A binder for this site on the UPF0102 protein CMM74_00840, from Alphaproteobacteria, had to reconcile several kinds of chemistry. A helix mixed acidic and nonpolar side chains, a neighbouring strand offered backbone hydrogen bonds beside aromatic rings, and the surrounding loops carried charges of both signs. All structures and binding effects described here were model predictions, and experiments might show otherwise.

The target sequence was: MALSVGKKEYRARYQAWQFGLIAEGLAALMLRLKGYRILARRFRTPSGEIDLAAGRDRTVAFLEVKARSNFTAAAAVTATQHRRIERAAELFLAQYPKFHGFDYHFDLVAVMPWRLPRHLPDAWRQDM

The starting design was an antibody Fv: VH: QVQLVQSGGGVVQPGRSLKLSCLASGYYISHHATNWVKQRPGRGLEWIGRINTLLGIKHYNQDFKDRFTISRDKSKNTLYLQMNSLRPEDTAVYYCARDYDNSLRDWGQGTLVTVSS VL: DIQMTQSPSTLSASVGDRVTITCKASENIDYYLSWYQQKPGKAPKLLIYGASNLQTGVPSRFSGSGSGTDFTLTISSLQPDDFATYYCGQNYKYPATFGQGTKVEVK

Computed backbone of the complex, before any changes:
């Protein structure tokens, strides 16, 4: 009885961590504390999506937010995710010519239960 | 491990052309801008231009704009500098360098170009 | 164009000395200034970015300060590996420009 109640509470909290809105909100807060201004959320296109776009100085970061139970799973990246976020970034930049002279980062924010979010700059690397 | 490996230099006569290559590894060139920098013997560093490789947007130092062209091939992860109508004052080492956080963080080893009659 | 002026052009120093190099921009460049080290026959190496941020792997004896138009690179205790030429560079406005360089050589 007591074990099944604790298991239900754990699953509910884990599911809340998996909900994109909570994880995205934590990532956005962390980025703001690091001096970023949020430029867009959930920017969707037919060929890809950006979870967050954020600016600081003359840099635009295009971020994916992954909420998982452990860091290894949250930090995992794929070539398909790379192509999707890159295509979405091209379309985002087409709408905002003022960023064409800026530097760009393609980043990941790893979100895990009971731990601070981790910002992983340049998450997609050639030969990985 | 970010690395930029340069090639394509040599000795040429005035008025000729040369194309320099900069092969990037450890990152996608579409993610960061690339700069070309000239250094003459006994002189400092001179910026030639920059390409935003995601969009293909280019900016040039006016001193080079008419004779030099920056390009890229995303499939080969390679940057190029096409140099036309070469002059003796173009004799220099040429560097490619990757932008990161508004600075030139990663540099190629340099390519010597000698223009002499 | 923004002109970057370094002082001095050449500096003779001994191991253990405190070395200071200055860089002056002809107009306000906020914090968009970097410092580079170059040894003969080698590419420049980034030391400091954003005027004062130490690049990964650079010894803590290097530091940068300043904003606007006046910037300083300091080596707190010169080491044998630090004899080189140093450049400041701005990336605030096109065209990007560099100082003329400061050669730090053995006294």
């Amino acid at each position: 009885m007591a074990l099944s109640v604790g298991k239900k509470e754990y699953r509910a909290r884990y599911q809340a961590w998996q909900f994109g809105l909570i994880a995205e909100g934590l990532a956005a807060l962390m980025l703001r504390l690091k001096g970023y201004r949020i430029l867009a959320r959930r920017f969707r296109t037919p060929s890809g999506e950006i979870d967050l776009a954020a600016g600081r100085d003359r840099t635009v970061a295009f971020l994916e937010v992954k909420a998982r139970s452990n860091f290894t799973a949250a930090a995992a990246v794929t070539a398909t995710q790379h192509r999707r976020i890159e295509r979405a970034a091209e379309l985002f930049l087409a709408q905002y010519p003022k960023f064409h002279g800026f530097d760009y980062h393609f980043d990941l924010v790893a979100v895990m239960p009971w731990r601070l979010p981790r910002h992983l700059p340049d998450a997609w690397r050639q030969d990985m | 491990q970010v690395q930029l490996v340069q090639s394509g230099g040599g000795v040429v006569q005035p008025g000729r052309s040369l194309k320099l290559s900069c092969l990037a590894s450890g990152y996608y060139i579409s993610h960061h801008a690339t700069n070309w920098v000239k250094q003459r013997p006994g002189r400092g560093l001179e910026w030639i231009g920059r390409i935003n490789t995601l969009l293909g947007i280019k900016h040039y130092n006016q001193d080079f704009k008419d004779r030099f062209t920056i390009s890229r091939d995303k499939s080969k992860n390679t940057l190029y500098l096409q140099m036309n109508s070469l002059r003796p004052e173009d004799t220099a080492v040429y560097y490619c360098a990757r932008d990161y956080d508004n600075s030139l963080r990663d540099w190629g080893q340099g390519t010597l170009v000698t223009v002499s009659s | 164009d923004i002109q970057m002026t370094q002082s001095p052009s050449t500096l003779s120093a001994s191991v253990g000395d405190r070395v200071t190099i200055t860089c002056k921009a002809s107009e306000n460049i906020d914090y968009y200034l970097s410092w580079y080290q170059q040894k003969p026959g080698k590419a420049p190496k980034l030391l400091i970015y954003g005027a004062s941020n130490l690049q990964t792997g650079v010894p803590s004896r290097f530091s940068g300060s300043g904003s606007g138009t006046d910037f300083t690179l300091t080596i707190s205790s010169l080491q044998p590996d630090d004899f080189a030429t140093y450049y400041c560079g701005q990336n605030y406005k096109y065209p990007a420009t560099f100082g003329q360089g400061t050669k730090v050589e053995v006294k």

Residues were numbered sequentially along each chain, without an antibody numbering scheme. At the outset, the heavy chain covered the helix and strand, while the light chain met the target's D57 and R58. Each step was made on the running best and compared with it.

The first step combined heavy L54→H with light K93→S, and predicted affinity fell sharply. In CDR-H2, the leucine had rested against target E86, E90 and Y104. Histidine kept both glutamates and hydrogen-bonded to the E86 backbone, but left Y104. In CDR-L3, the serine grazed target R58, where lysine had made no lasting contact, and light Y32 lost its packing on that arginine. Lost packing was a plausible cause, though neither mutation was tested alone.

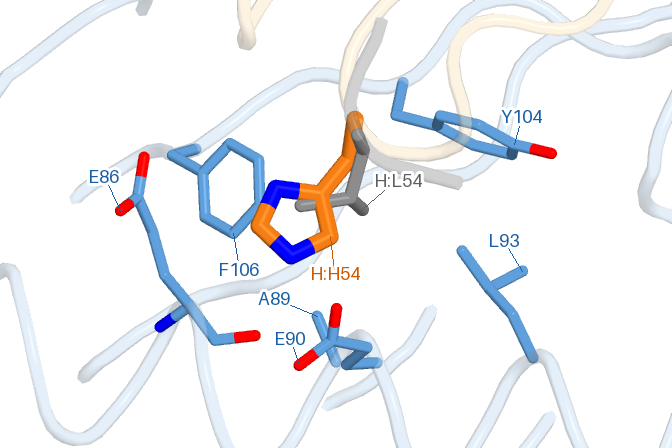
Heavy L54→H near target E86, E90 and Y104, with the old side chain gray, the new one orange and target residues blue. In every panel, a dashed line is a polar contact in that particular model; the discussion ignores those that don't recur across predictions.

With light Y32→L and light Y94→F, computed binding went up. The CDR-L1 leucine lay against target D57 and R58, as tyrosine had, while the CDR-L3 phenylalanine turned a glancing contact with target G101 into packing. Heavy N102 also gained packing and a backbone hydrogen bond at target R58. Less polar side chains may have settled better here, although the credit could not be divided. Both mutations were carried forward.

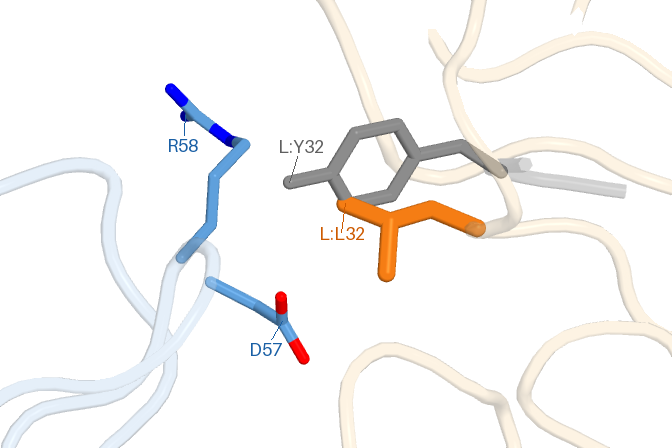
Light Y32→L beside target D57 and R58.

Heavy N102→F sent predicted affinity steeply down. This CDR-H3 asparagine had packed against target R58 and hydrogen-bonded to its backbone, to T59 and, through a backbone contact, to D103. The variant could not be placed reliably on the target, probably because a bulky ring could not replace a small amide in that polar network.

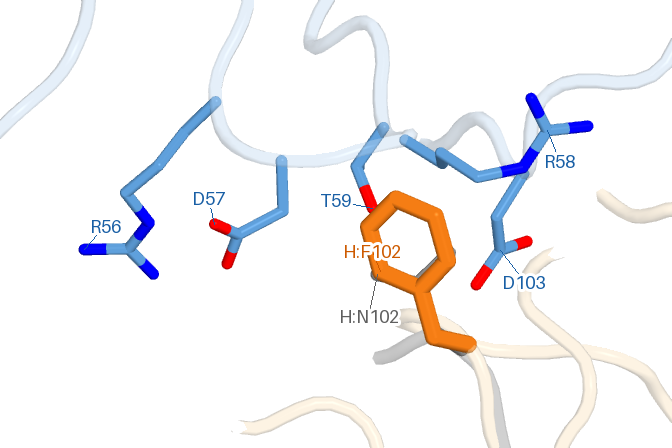
Heavy N102→F, laid onto the earlier design's pose, near target R58, T59 and D103.

Computed binding also went down with light L32→N. Leucine had covered target D57 and R58, whereas asparagine only brushed D57. Farther away, heavy S30 and T53 lost hydrogen bonds to target Y104. Despite its charged neighbours, the position seemed to need a sizeable surface for packing more than a small polar group.

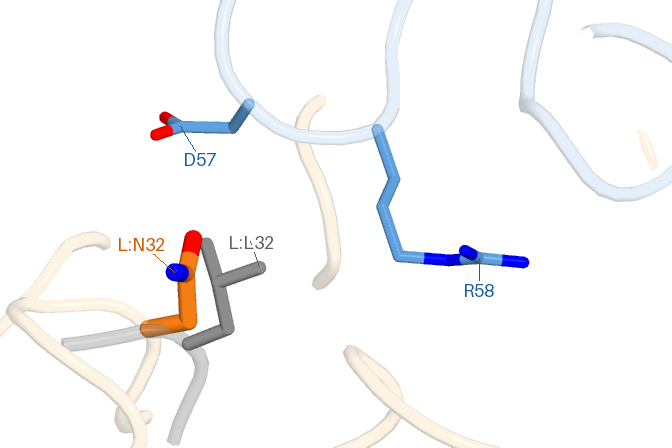
Light L32→N next to target D57 and R58.

Next came heavy D99→H, and predicted affinity fell. The CDR-H3 aspartate had sat close to the like charge of target D103, and histidine replaced that pairing with packing. Heavy N102 gained a bond to the target D57 backbone, but heavy G26, S30 and H32 lost contacts with target Q126, Y104 and H105, respectively. The larger ring may have disturbed CDR-H1 enough to outweigh any electrostatic relief.

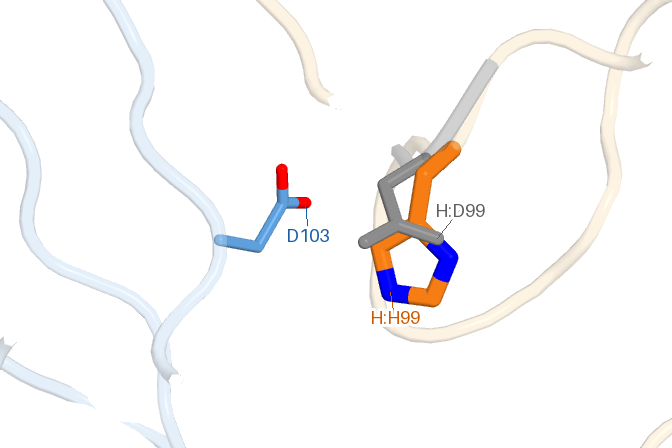
Heavy D99→H beside target D103.

Heavy T53→S left computed binding about the same. The CDR-H2 threonine had hydrogen-bonded to target Y104, but serine made no persistent contact, and heavy L54 lost its backbone bond to that tyrosine too. The contacts did not explain this tolerance, and threonine was retained.

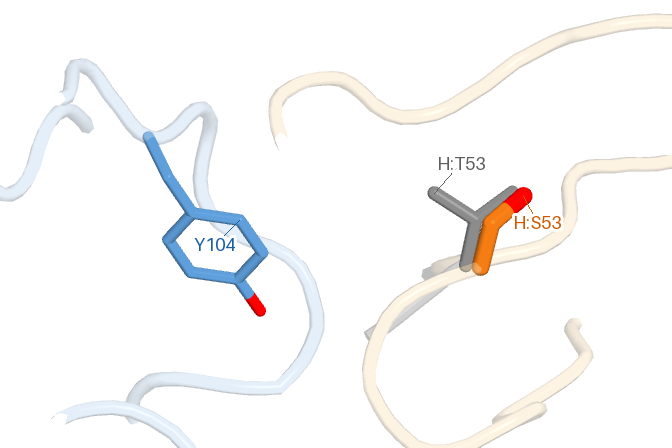
Heavy T53→S near target Y104.

When heavy Y27→F was paired with heavy R50→V, predicted affinity fell a long way. The CDR-H1 tyrosine had only skimmed target Q126, while the CDR-H2 arginine had hydrogen-bonded to the backbone of target G101 and F102. No trustworthy binding arrangement emerged. Valine could not donate those bonds, making the arginine's loss the likelier, though unproven, cause.

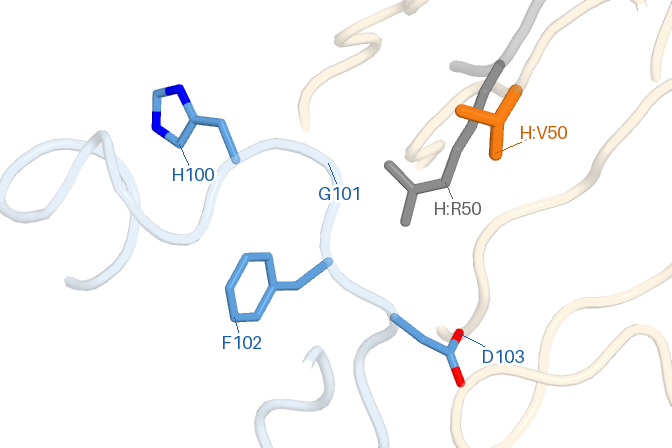
Heavy R50→V near target G101, F102 and D103.

Predicted affinity rose with heavy L55→V and light Y31→H. The shorter CDR-H2 valine kept leucine's packing on target E90 and L93 but no longer reached H100. In CDR-L1, histidine preserved tyrosine's hydrogen bond and packing with target D57. Smaller side chains thus did much the same work, and the contacts gave no clear reason for the gain. Both mutations joined the running best.

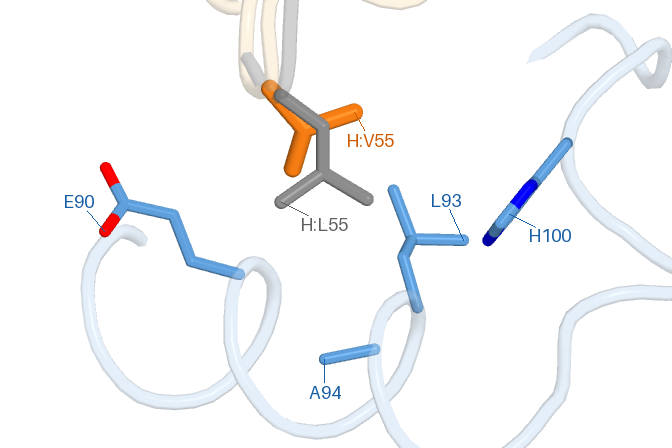
Heavy L55→V near target E90, L93 and H100.

The pairing of heavy Y28→Q with heavy L54→T brought a large fall in computed binding. The CDR-H1 tyrosine had spread over target H82, W124, R125 and Q126, and the leucine over target E86, A89, E90 and Y104. The variant's position on the target was uncertain. Both replacements were smaller and more polar, so either could have undermined a broad packing surface.

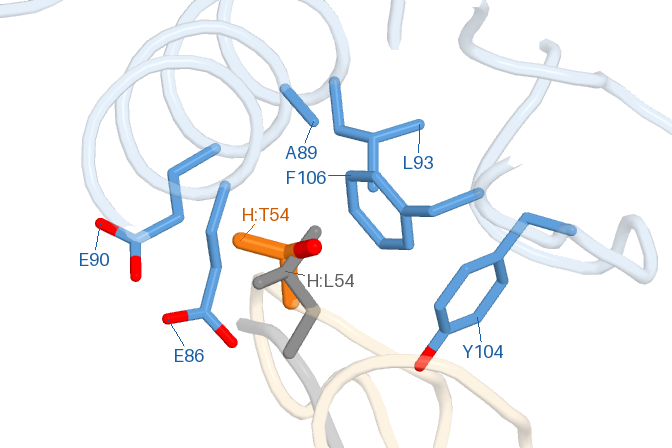
Heavy L54→T, laid onto the earlier design's pose, near target E86, A89, E90 and Y104.

With heavy D99→S, computed binding went up. Serine made only faint contact with target D103, in place of the close approach between carboxylates, and heavy D101 exchanged a backbone bond with D103 for a hydrogen bond to target H105. Set beside the histidine result, this suggested that removing the charge helped when the replacement was small. The serine was carried forward.

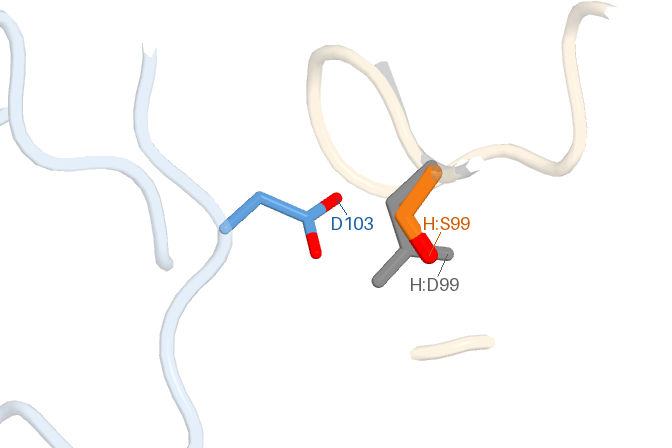
Heavy D99→S beside target D103.

Heavy A33→L with light L32→F produced no clear change in predicted affinity. In CDR-H1, leucine packed against target D103 and Y104, which alanine had scarcely reached, and phenylalanine maintained the contacts with target D57 and R58. Heavy S99 gained a bond to target D103, but heavy H32 lost contacts with target Y104 and H105, and heavy R50 with G101. Gains and losses may have cancelled, and neither mutation was kept.

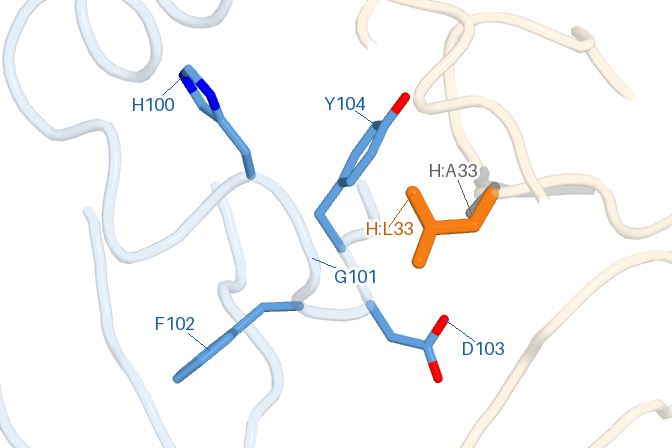
Heavy A33→L near target D103 and Y104.

Computed binding went down markedly after heavy H31→F and heavy R50→L. In CDR-H1, phenylalanine retained packing on target H82, F106 and W124 and added E86, but lost histidine's hydrogen bond to H82. Leucine replaced neither the arginine's backbone bonds nor the salt bridge it had by then formed with target D103. Heavy S30 and T53 also released target Y104. Added packing apparently could not offset the polar losses.

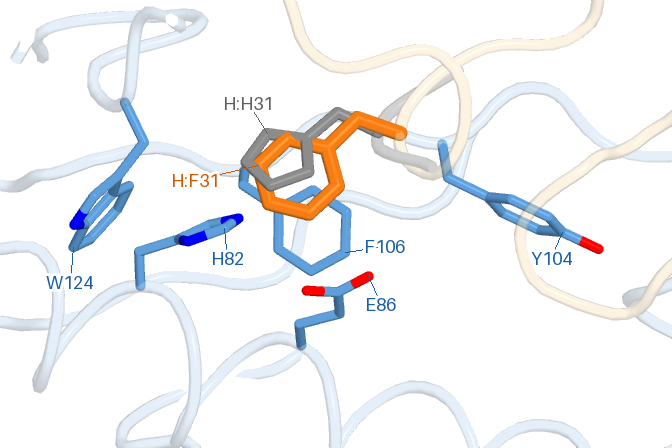
Heavy H31→F near target H82, E86, F106 and W124.

Predicted affinity held steady with light Y92→D, which was not adopted. The CDR-L3 aspartate kept tyrosine's backbone hydrogen bond with target R58 and added packing, though no salt bridge. A bond made through the backbone probably depended little on the side chain.

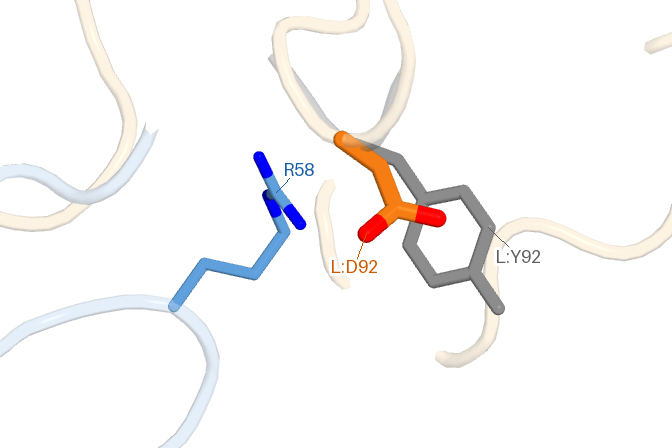
Light Y92→D beside target R58.

Heavy R50→Q together with heavy T53→R made predicted affinity fall sharply. Neither new residue engaged the target consistently, so the bonds to target G101, F102, D103 and Y104 from these positions disappeared. Heavy L54 traded target E86 and A89 for L93 and F106. Every replacement of heavy R50 had accompanied a large predicted loss, suggesting a need for its reach and charge, although each had come with another mutation.

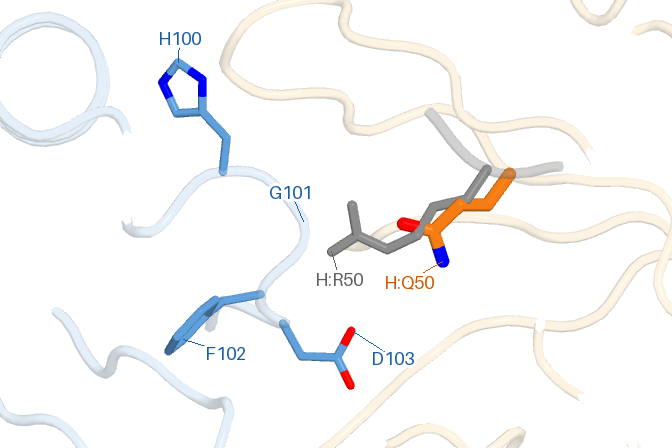
Heavy R50→Q near target G101, F102 and D103.

Heavy D101→N made little difference to computed binding. The CDR-H3 aspartate's hydrogen bond to target H105 gave way to glancing contacts with target T59, D103 and H105, while heavy H32 gained a backbone bond to target Y104. The charge appeared dispensable, but the running best stood.

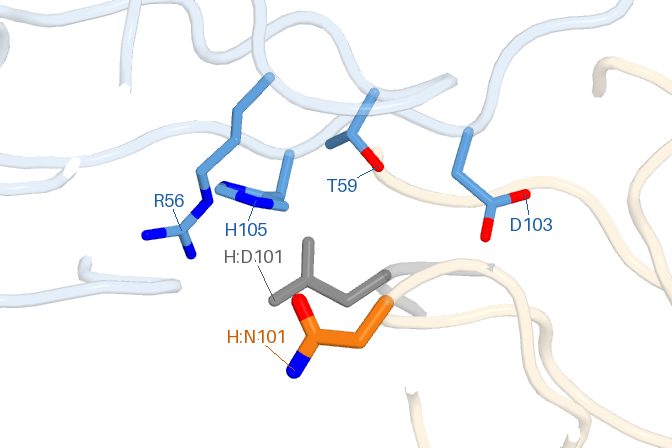
Heavy D101→N near target T59, D103 and H105.

After heavy R98→N, predicted affinity was essentially unchanged. The CDR-H3 arginine's salt bridge to target D122 vanished and asparagine made no stable contact, but heavy R105 formed a bridge in its place. That substitution probably masked the loss, and heavy R98 was retained.

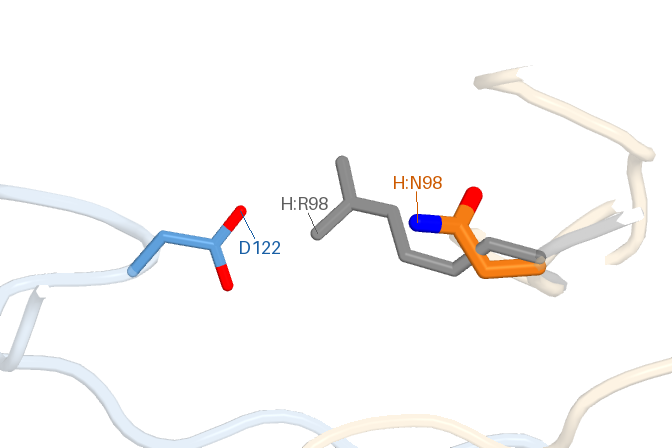
Heavy R98→N near target D122.

Heavy L54→I with heavy V55→P left computed binding level and was not carried forward. Isoleucine kept target A89, E90 and Y104 while exchanging E86 for L93, and proline kept L93 but left E90. Heavy N52 moved its hydrogen bonding from target Y104 to the H100 and F102 backbone, and heavy H32 and T53 also lost bonds to Y104. The loop seemed to tolerate reshaping while its tip stayed nonpolar.

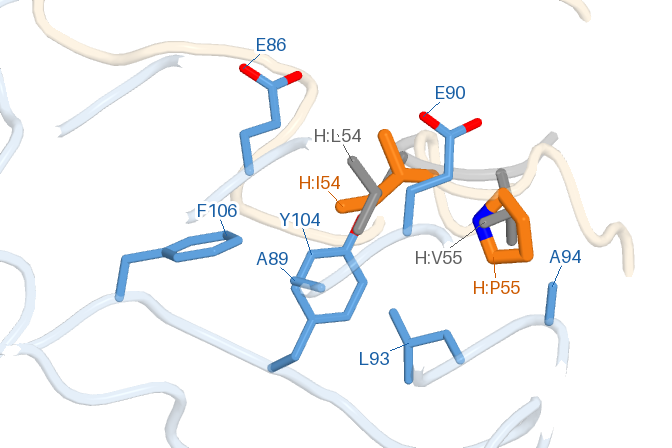
Heavy L54→I and heavy V55→P near target E86, A89, E90, L93 and Y104.

The best design overall carried heavy L55→V and D99→S with light Y31→H, Y32→L and Y94→F. Its predicted affinity was far above that of the start, and its interface was modelled with confidence.

Its sequence was: VH: QVQLVQSGGGVVQPGRSLKLSCLASGYYISHHATNWVKQRPGRGLEWIGRINTLVGIKHYNQDFKDRFTISRDKSKNTLYLQMNSLRPEDTAVYYCARSYDNSLRDWGQGTLVTVSS VL: DIQMTQSPSTLSASVGDRVTITCKASENIDHLLSWYQQKPGKAPKLLIYGASNLQTGVPSRFSGSGSGTDFTLTISSLQPDDFATYYCGQNYKFPATFGQGTKVEVK

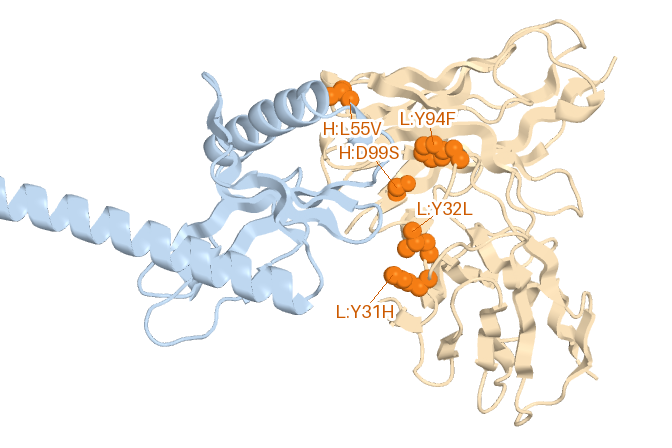
The final complex, with the target pale blue, the binder pale orange and side chains differing from the start as orange spheres.

The predictions favored a polar centre flanked by packing. Heavy R50 supplied a long, positive side chain for target G101, F102 and D103, and heavy N102 a compact amide for target R58 and T59. Beside target D103, heavy position 99 did best small and neutral. Around this centre, the favored designs had aliphatic residues at heavy 54 and 55 against the helix, tyrosine at heavy 28 over target W124, and histidine at heavy 31 beside target H82. On the light chain they had histidine at 31, a sizeable nonpolar residue at 32 and phenylalanine at 94. Apart from light 32, these outer preferences rested only on paired mutations. Heavy 53, 98 and 101 and light 92 tolerated the single changes tried. The predictions argued against a bulky ring at heavy 102, an acid or histidine at heavy 99, a small polar residue at light 32 and, less certainly, polar residues at heavy 54 or removal of heavy R50.